# Designing a nanobody against an archaeal DUF59 domain-containing protein

Target: MSRKKRDYAARNLARILKERTDPHGYPMNDEGIVRRLTISDEGDVKMWLKPKMAHCPCCLHDMLLLKEEIGSQRGVSSVKFKIVDIPGSEEWDAALS

Starting nanobody, numbered sequentially along the chain: QVQLQESGGGLVQAGGSLRLSCAASGNIPSNARMGWYRQAPGKEREFVAGIIEFILTRYADSVKGRFTISRDNAKNTVYLQMNSLKPEDTAVYYCAVEQRGDDYYAPPTTYWGQGTQVTVSS

In silico complex, binder last:
């Protein structure tokens, strides 16, 4: 369950992020929103996200939907989001756990 | 240790195209950001484009729609396709690899190429 599983996860993640926009119309594969990304050989996905605004319920909801969609993909064993670069990131992290 | 070798620079007429390549030696983690910066004489080095994993891309506003970054992880190579070139794009273009540790807020370790000159004549 090594590099092949990771390759499926990476391809599925690329497709999802390229086709998806945030609630303000920005592409989700833009480093301005997804700041950092790791994918383990076991299919563990971790994403560091910066919401466009510190108080954006639509953005939070969209991230919950995104997490579920990524988690359902072949090759993905787990998904962890970490909110960065905004005040109140810990509240976002709790809502996305 | 990472060593970077750029190629593809040169002289081109305005409106023309160039494709830069940057081959990296050694193992580059897929989560490392590979990218391009440029520096015109008398100016600060500025970000042009970056890519993580082949998934996440970012472009400076001045090049969006004209430049495209891509990455071949199997070859440890990043490419910059530059279309609709303008005299303002004249600069030395540097390939960079930015590696980060576990702490998101810690600064990255950055490896630089030696640069390749791009000159766009009017």
């Amino acid at each position: 369950m090594s590099r092949k599983k990771r390759d499926y996860a990476a391809r599925n993640l690329a497709r999802i992020l390229k086709e998806r926009t945030d609630p303000h119309g920005y592409p989700m594969n833009d480093e301005g929103i997804v700041r950092r990304l790791t994918i383990s050989d076991e299919g563990d996905v971790k994403m560091w996200l910066k919401p466009k605004m510190a108080h954006c319920p639509c953005c939070l909801h969209d991230m919950l939907l995104l997490k579920e969609e990524i988690g359902s993909q072949r090759g993905v064993s787990s998904v962890k989001f970490k909110i960065v670069d905004i005040p109140g990131s810990e509240e976002w992290d709790a809502a996305l756990s | 240790q990472v060593q970077l070798q750029e190629s593809g620079g040169g002289l081109v007429q305005a409106g023309g195209s160039l494709r830069l390549s940057c081959a990296a030696s050694g193992n580059i983690p897929s989560n490392a950001r590979m990218g391009w910066y440029r520096q015109a004489p008398g100016k600060e080095r500025e970000f042009v484009a970056g890519i993580i994993e082949f998934i996440l891309t970012r472009y400076a506003d001045s090049v969006k729609g004209r430049f495209t970054i891509s990455r071949d992880n199997a070859k440890n190579t990043v490419y910059l396709q530059m279309n609709s070139l303008k005299p303002e794009d004249t600069a030395v273009y540097y390939c960079a690899v930015e590696q980060r540790g576990d702490d998101y807020y810690a600064p990255p370790t950055t490896y630089w190429g030696q640069g390749t000159q791009v000159t766009v004549s009017s």

Every structure and outcome here is computed rather than measured.

## The CDR loops and the target's strands

Problem: What does I52→D/Y104→T do to the starting binder?

Solution: Predicted affinity falls sharply, and no reliable pose emerges. In CDR3, Y104 lies against target R35, R36, W48, V84 and D85, hydrogen-bonding to R35 and D85. Threonine is probably too short to do this. In CDR2, aspartate puts a negative charge where I52 touches target E31. Either swap could be responsible.

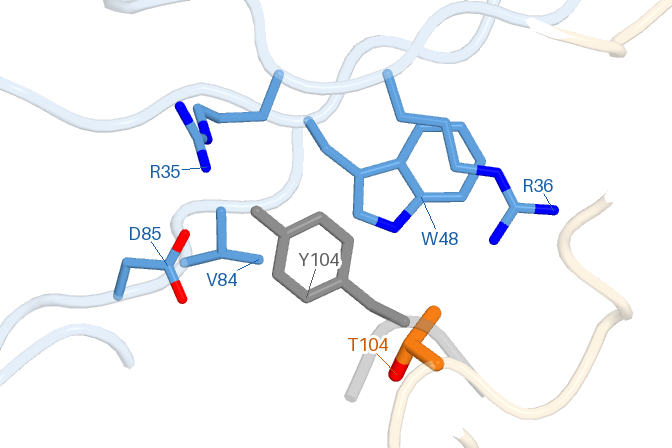
Y104→T overlaid on the earlier pose near target R35, W48 and D85, with the old side chain gray, the new one orange and target residues blue. Only one of the repeated predictions is pictured each time, with dashes for its possible hydrogen bonds; the text follows the consensus of the predictions, so the two can differ.

Problem: How does L56→Q/D102→Y fare?

Solution: Predicted binding is reduced. L56 in CDR2 rests on target N29, V34 and L37. Glutamine hydrogen-bonds to N29 but loses L37, and binder T57 loses its backbone bond to N29. The polar gain may not repay those losses. Position 102 in CDR3 has no lasting contact with either side chain.

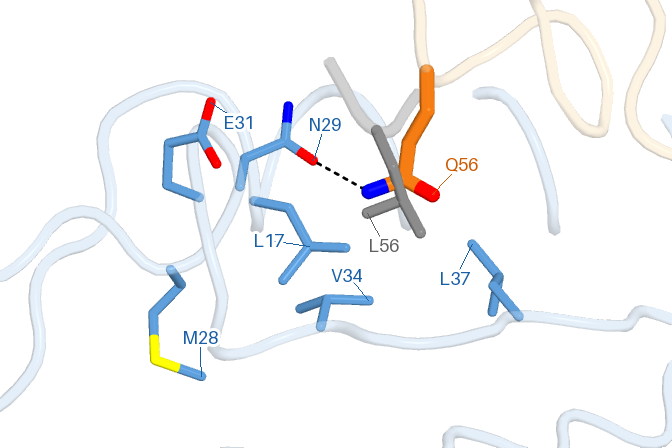
L56→Q beside target N29, V34 and L37.

Problem: What follows from S30→V/I55→L/Y104→W?

Solution: The variant comes out far behind in the prediction, without a dependable pose. Valine cannot make the hydrogen bond from S30, in CDR1, to target R6. Leucine reshapes the side chain touching target A10, L13, A14 and L37, and tryptophan is bulkier than Y104 and lacks its hydroxyl. Their effects cannot be separated.

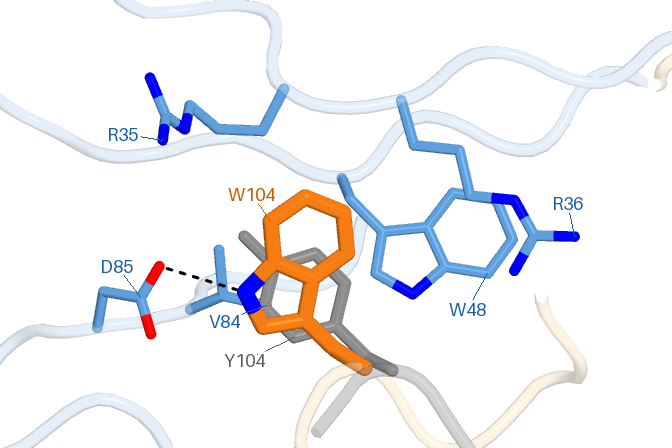
Y104→W near target R35, W48 and D85.

Problem: Where does I52→P/E53→R/R100→S lead?

Solution: Predicted affinity decreases steeply, and the pose is uncertain. Binder E53 forms a salt bridge with target R6, which arginine would likely repel. Proline may distort CDR2, and serine has little to replace the packing of R100 on target R36.

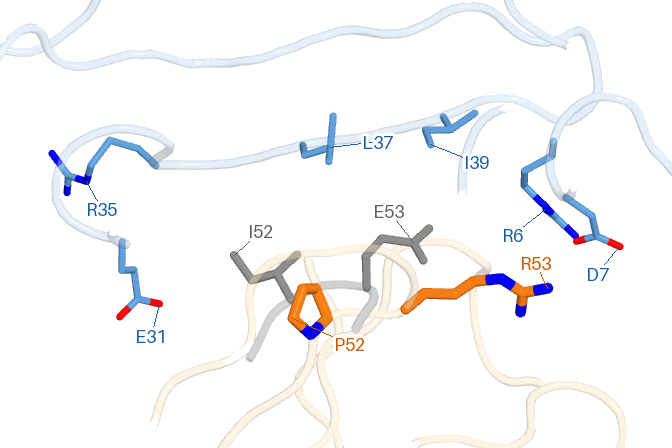
E53→R and I52→P near target R6, E31 and R35.

Problem: What happens with S30→E/L56→S/Y104→F?

Solution: Predicted binding is greatly reduced, with no trustworthy pose. Glutamate could in principle pair with target R6, but serine strips away most of L56's nonpolar surface, and phenylalanine lacks Y104's hydrogen-bonding hydroxyl. The starting design remains the current lead.

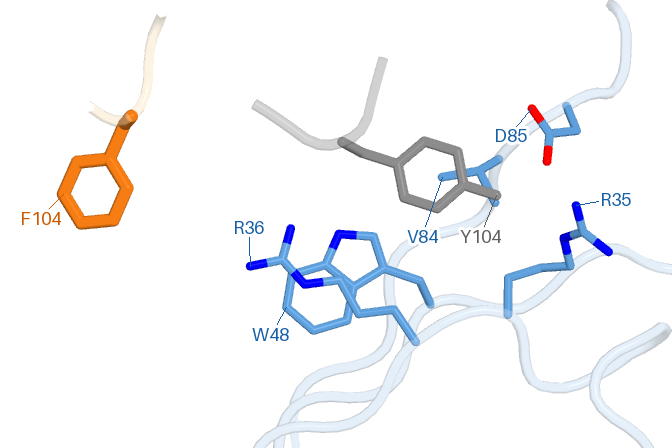
Y104→F overlaid on the earlier pose near target R35, W48 and D85.

## The target's helical face and neighbouring loop

Problem: How does S30→D/I55→F compare?

Solution: Predicted affinity increases. Where serine hydrogen-bonds to target R6, aspartate packs against it and forms salt bridges with both R3 and R6. F55 gives up target A10 but keeps L13, A14 and L37. An acid suits the arginines and a ring suits the nonpolar patch, so either may help. Both swaps enter the current lead.

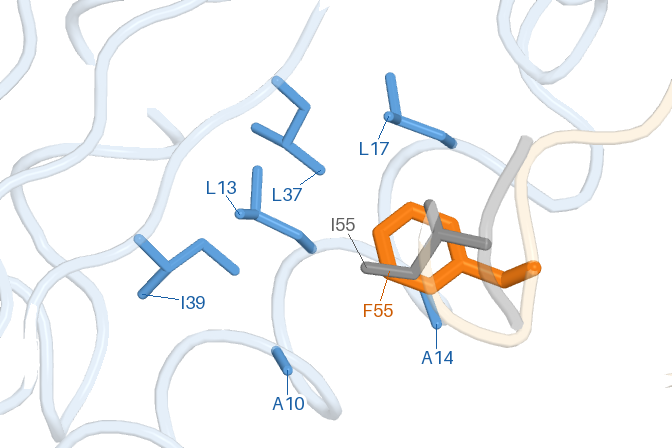
I55→F against target L13, A14 and L37.

Problem: What is the effect of D30→Y/I52→H/R100→M?

Solution: This variant is predicted to destabilize the complex. Tyrosine still touches target R3 and R6 and hydrogen-bonds to R3, but the salt bridges vanish. Histidine leaves target E31 and only grazes L37. Methionine keeps the packing on target R36 without a like charge, and binder N31 gains hydrogen bonds, yet these benefits apparently fall short.

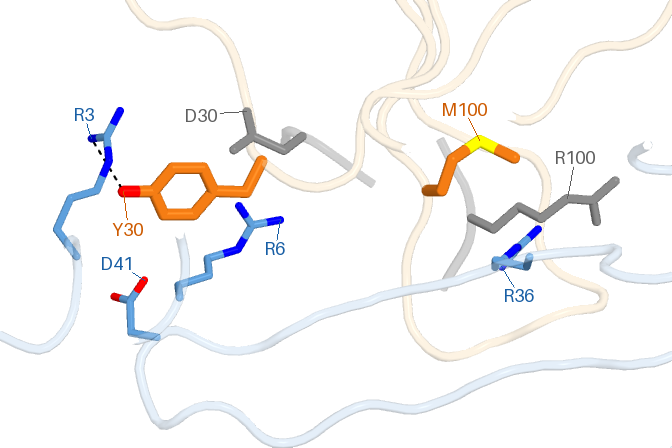
D30→Y and R100→M near target R3, R6 and R36.

Problem: What comes of L56→Y/R58→K/R100→D?

Solution: Predicted affinity falls a long way. K58 gains a salt bridge to target E31, D100 gains one to R36, and Y56 hydrogen-bonds to the backbone of E31 and V34. However, position 56 loses target L37, and E31 loses its packing with binder I52 and its backbone bond to binder T57. The new polar contacts may come at the cost of CDR2's fit.

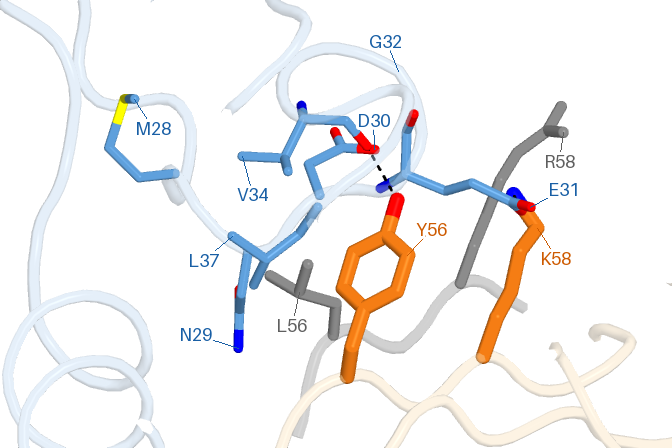
L56→Y and R58→K near target N29, E31 and V34.

Problem: What does L56→K/T110→Y change?

Solution: The variant lands well behind in the prediction, in a shifted pose. Lysine hydrogen-bonds to the backbone of target N29 and touches E31, but leaves V34 and L37. Binder F54 reaches target L37 and I39, while E53 loses its salt bridge to R6, a plausible cost. Position 110 in CDR3 makes no steady contact before or after.

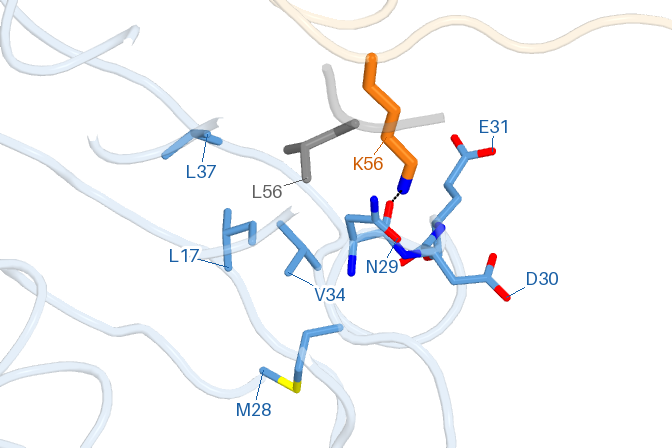
L56→K near target N29, E31 and V34.

Problem: How does the complex respond to R33→K/F54→V/F55→W?

Solution: Predicted binding is much reduced, and no pose is convincing. Lysine keeps the charge of R33, which pairs with target E31, but has less reach. Valine shrinks the side chain covering target A10, R11 and A14, while tryptophan enlarges its neighbour. The pair may no longer fit the helix.

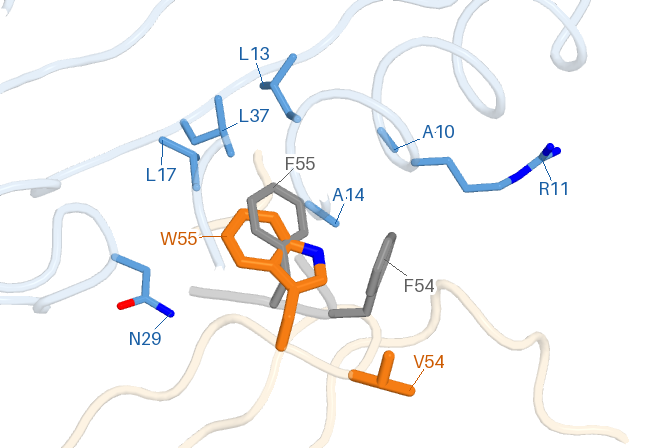
F55→W and F54→V near target A10, L13, A14 and L37.

Problem: What about G50→K/L56→K/R100→F?

Solution: Predicted affinity decreases markedly, and the pose moves. G50 only brushes target E31, and K50 finds no steady partner. K56 trades target V34 and L37 for a backbone bond to N29, while F100 stays on R36. The binder's R33 and E53 lose their salt bridges to target E31 and R6, which may explain the decline.

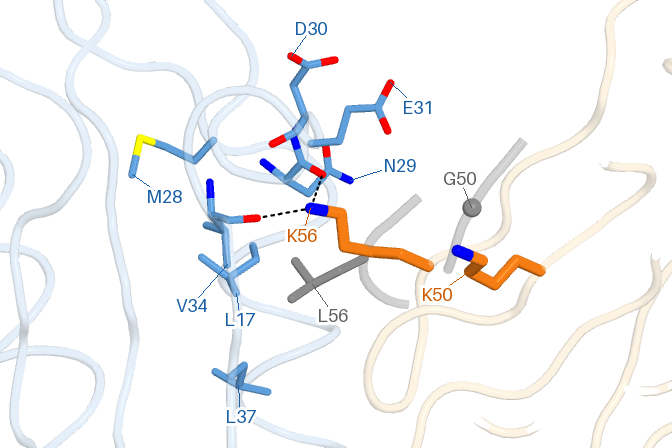
L56→K and G50→K near target N29, E31 and V34.

Problem: Where does P29→F/F54→Y/D102→S stand?

Solution: It comes out ahead in the prediction, though the contacts do not explain why. Binder position 29 in CDR1 stays clear of the target, position 102 still only skims R36, and Y54 keeps A14 while losing A10 and R11. Elsewhere, binder L56 gains target E31, and R100 no longer sets its charge close to R36. All three swaps join the current lead.

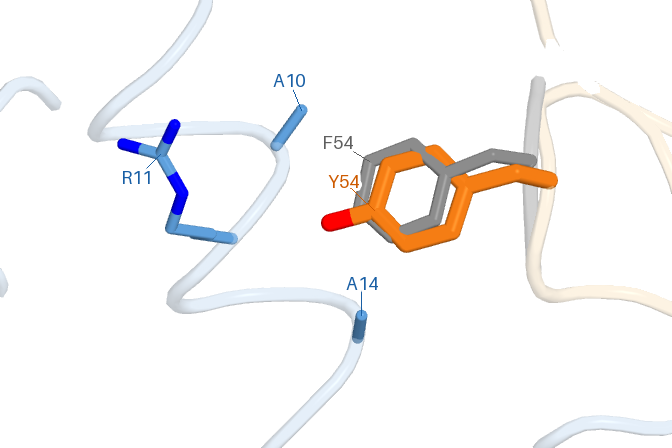
F54→Y beside target A10, R11 and A14.

## The target's loop and strand surface

Problem: What results from I52→R/L56→K/Y105→D?

Solution: Predicted affinity falls heavily as the pose shifts. Where I52 merely packs on target E31, arginine forms a salt bridge with it and hydrogen-bonds to R35's backbone. K56 pairs backbones with target N29, giving up E31, V34 and L37. But D105 loses tyrosine's contacts with target V84 and D85, perhaps repelled by the latter, and binder D30 loses its salt bridge to R3.

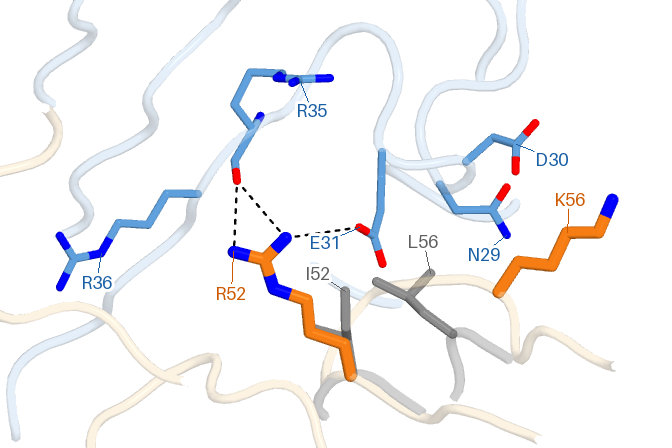
L56→K and I52→R near target N29, E31 and R35, with the old binder overlaid on the new pose.

Problem: And what of I52→R/Y54→F/L56→K?

Solution: Predicted binding is improved, again in a shifted pose. R52 bonds to target E31 and R35's backbone, despite nearing R36's like charge, and K56 pairs backbones with N29. Where Y54 touches only A14, F54 spreads over target A10, L13, A14, L37 and I39. Binder F55 moves onto target N29, E31 and V34, so the two rings cover the surface L56 vacates.

The previous variant shares R52 and K56, so the difference lies in having F54, keeping Y105, or both. This variant becomes the current lead.

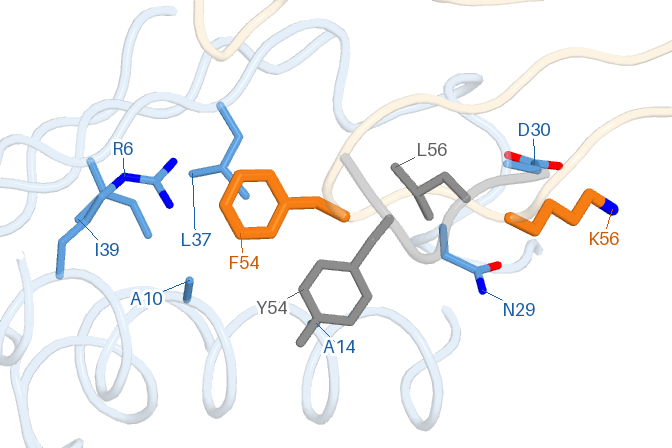
Y54→F and L56→K near target A10, N29, L37 and I39, with the old binder overlaid on the new pose.

Problem: How does F55→N/D103→E/Y104→F turn out?

Solution: It is predicted to destabilize the complex severely, leaving no reliable pose. Asparagine probably cannot replace F55's broad packing on target N29, E31 and V34, and F104 lacks the hydroxyl for bonding to R35 and D85. Binder D103 has only a marginal contact with target R36, so lengthening it is harder to judge.

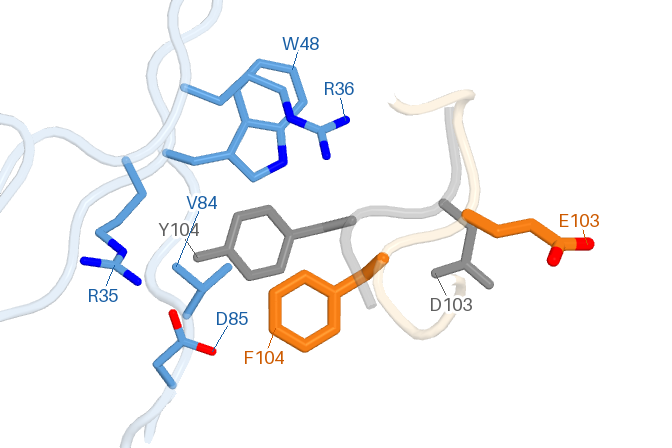
Y104→F and D103→E overlaid on the earlier pose near target R35, R36 and D85.

Problem: What does F55→H/K56→T/Y105→V bring?

Solution: Predicted affinity decreases greatly, and the binder's placement is uncertain. Histidine is smaller and more polar than F55, and branched threonine might disturb K56's backbone pairing with target N29. Valine cannot supply Y105's hydrogen bond to the backbone of target D85.

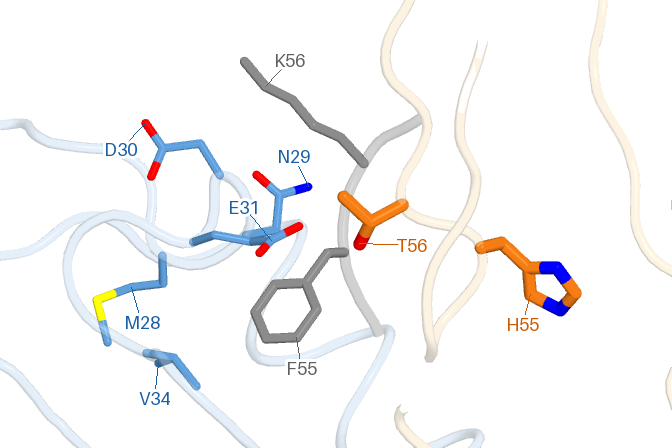
F55→H and K56→T overlaid on the earlier pose near target N29, E31 and V34.

Problem: What is the outcome of G101→V/Y105→E?

Solution: The variant comes out behind in the prediction. In CDR3, G101 hydrogen-bonds through its backbone to target R36, and Y105 bonds to D85's backbone. Neither replacement holds a contact, and binder Y104 loses its bond to target R35. Valine may restrict the loop, while glutamate may be repelled by D85.

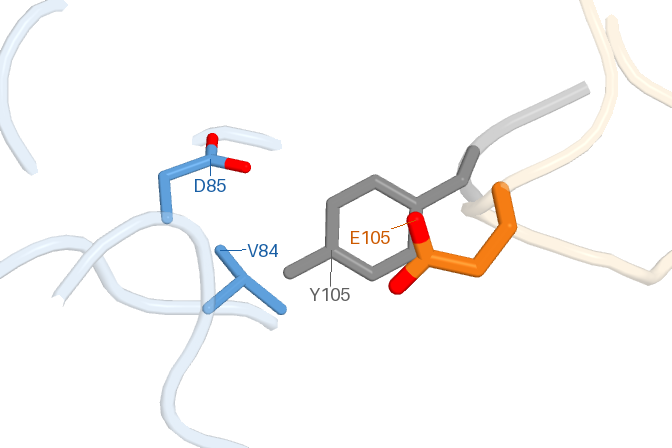
Y105→E near target V84 and D85.

## The whole interface

The best design overall is the I52→R/Y54→F/L56→K variant. It differs from the start by P29→F/S30→D/I52→R/I55→F/L56→K/D102→S, and comes out far ahead of it in the prediction, with a confidently modelled interface.

Final sequence: QVQLQESGGGLVQAGGSLRLSCAASGNIFDNARMGWYRQAPGKEREFVAGIREFFKTRYADSVKGRFTISRDNAKNTVYLQMNSLKPEDTAVYYCAVEQRGSDYYAPPTTYWGQGTQVTVSS

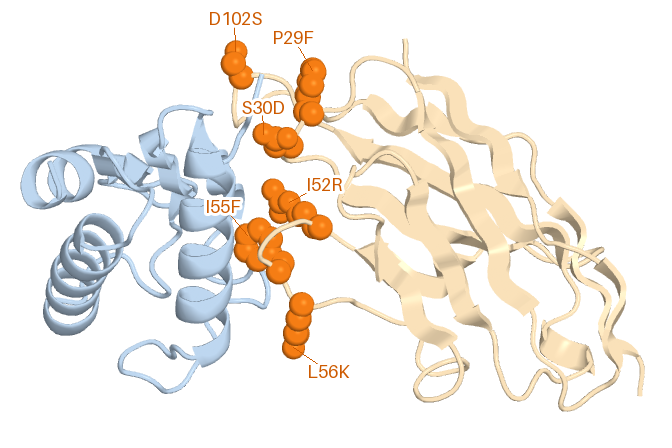
The final complex, with the target pale blue, the binder pale orange and side chains that differ from the start as orange spheres.

Because swaps are always tested together, the lessons for single positions are inferences. The predictions favor acids at binder positions 30 and 53, facing target R3 and R6, and arginines at 33 and 52, facing target E31. They favor phenylalanine at 54 on the nonpolar patch of target A10, L13, A14, L37 and I39, and at 55 against N29, E31 and V34. Lysine at 56, paired by its backbone with target N29, comes out ahead only alongside R52, F54 and Y105.

In CDR3, the predictions favor keeping R100 and G101 against target R36, Y104 across R35, W48, V84 and D85, and Y105 at D85's backbone. They argue against replacing either tyrosine, especially with an acid at 105, against small or polar residues at 55, and against new contacts that cost the existing salt bridges or backbone bonds.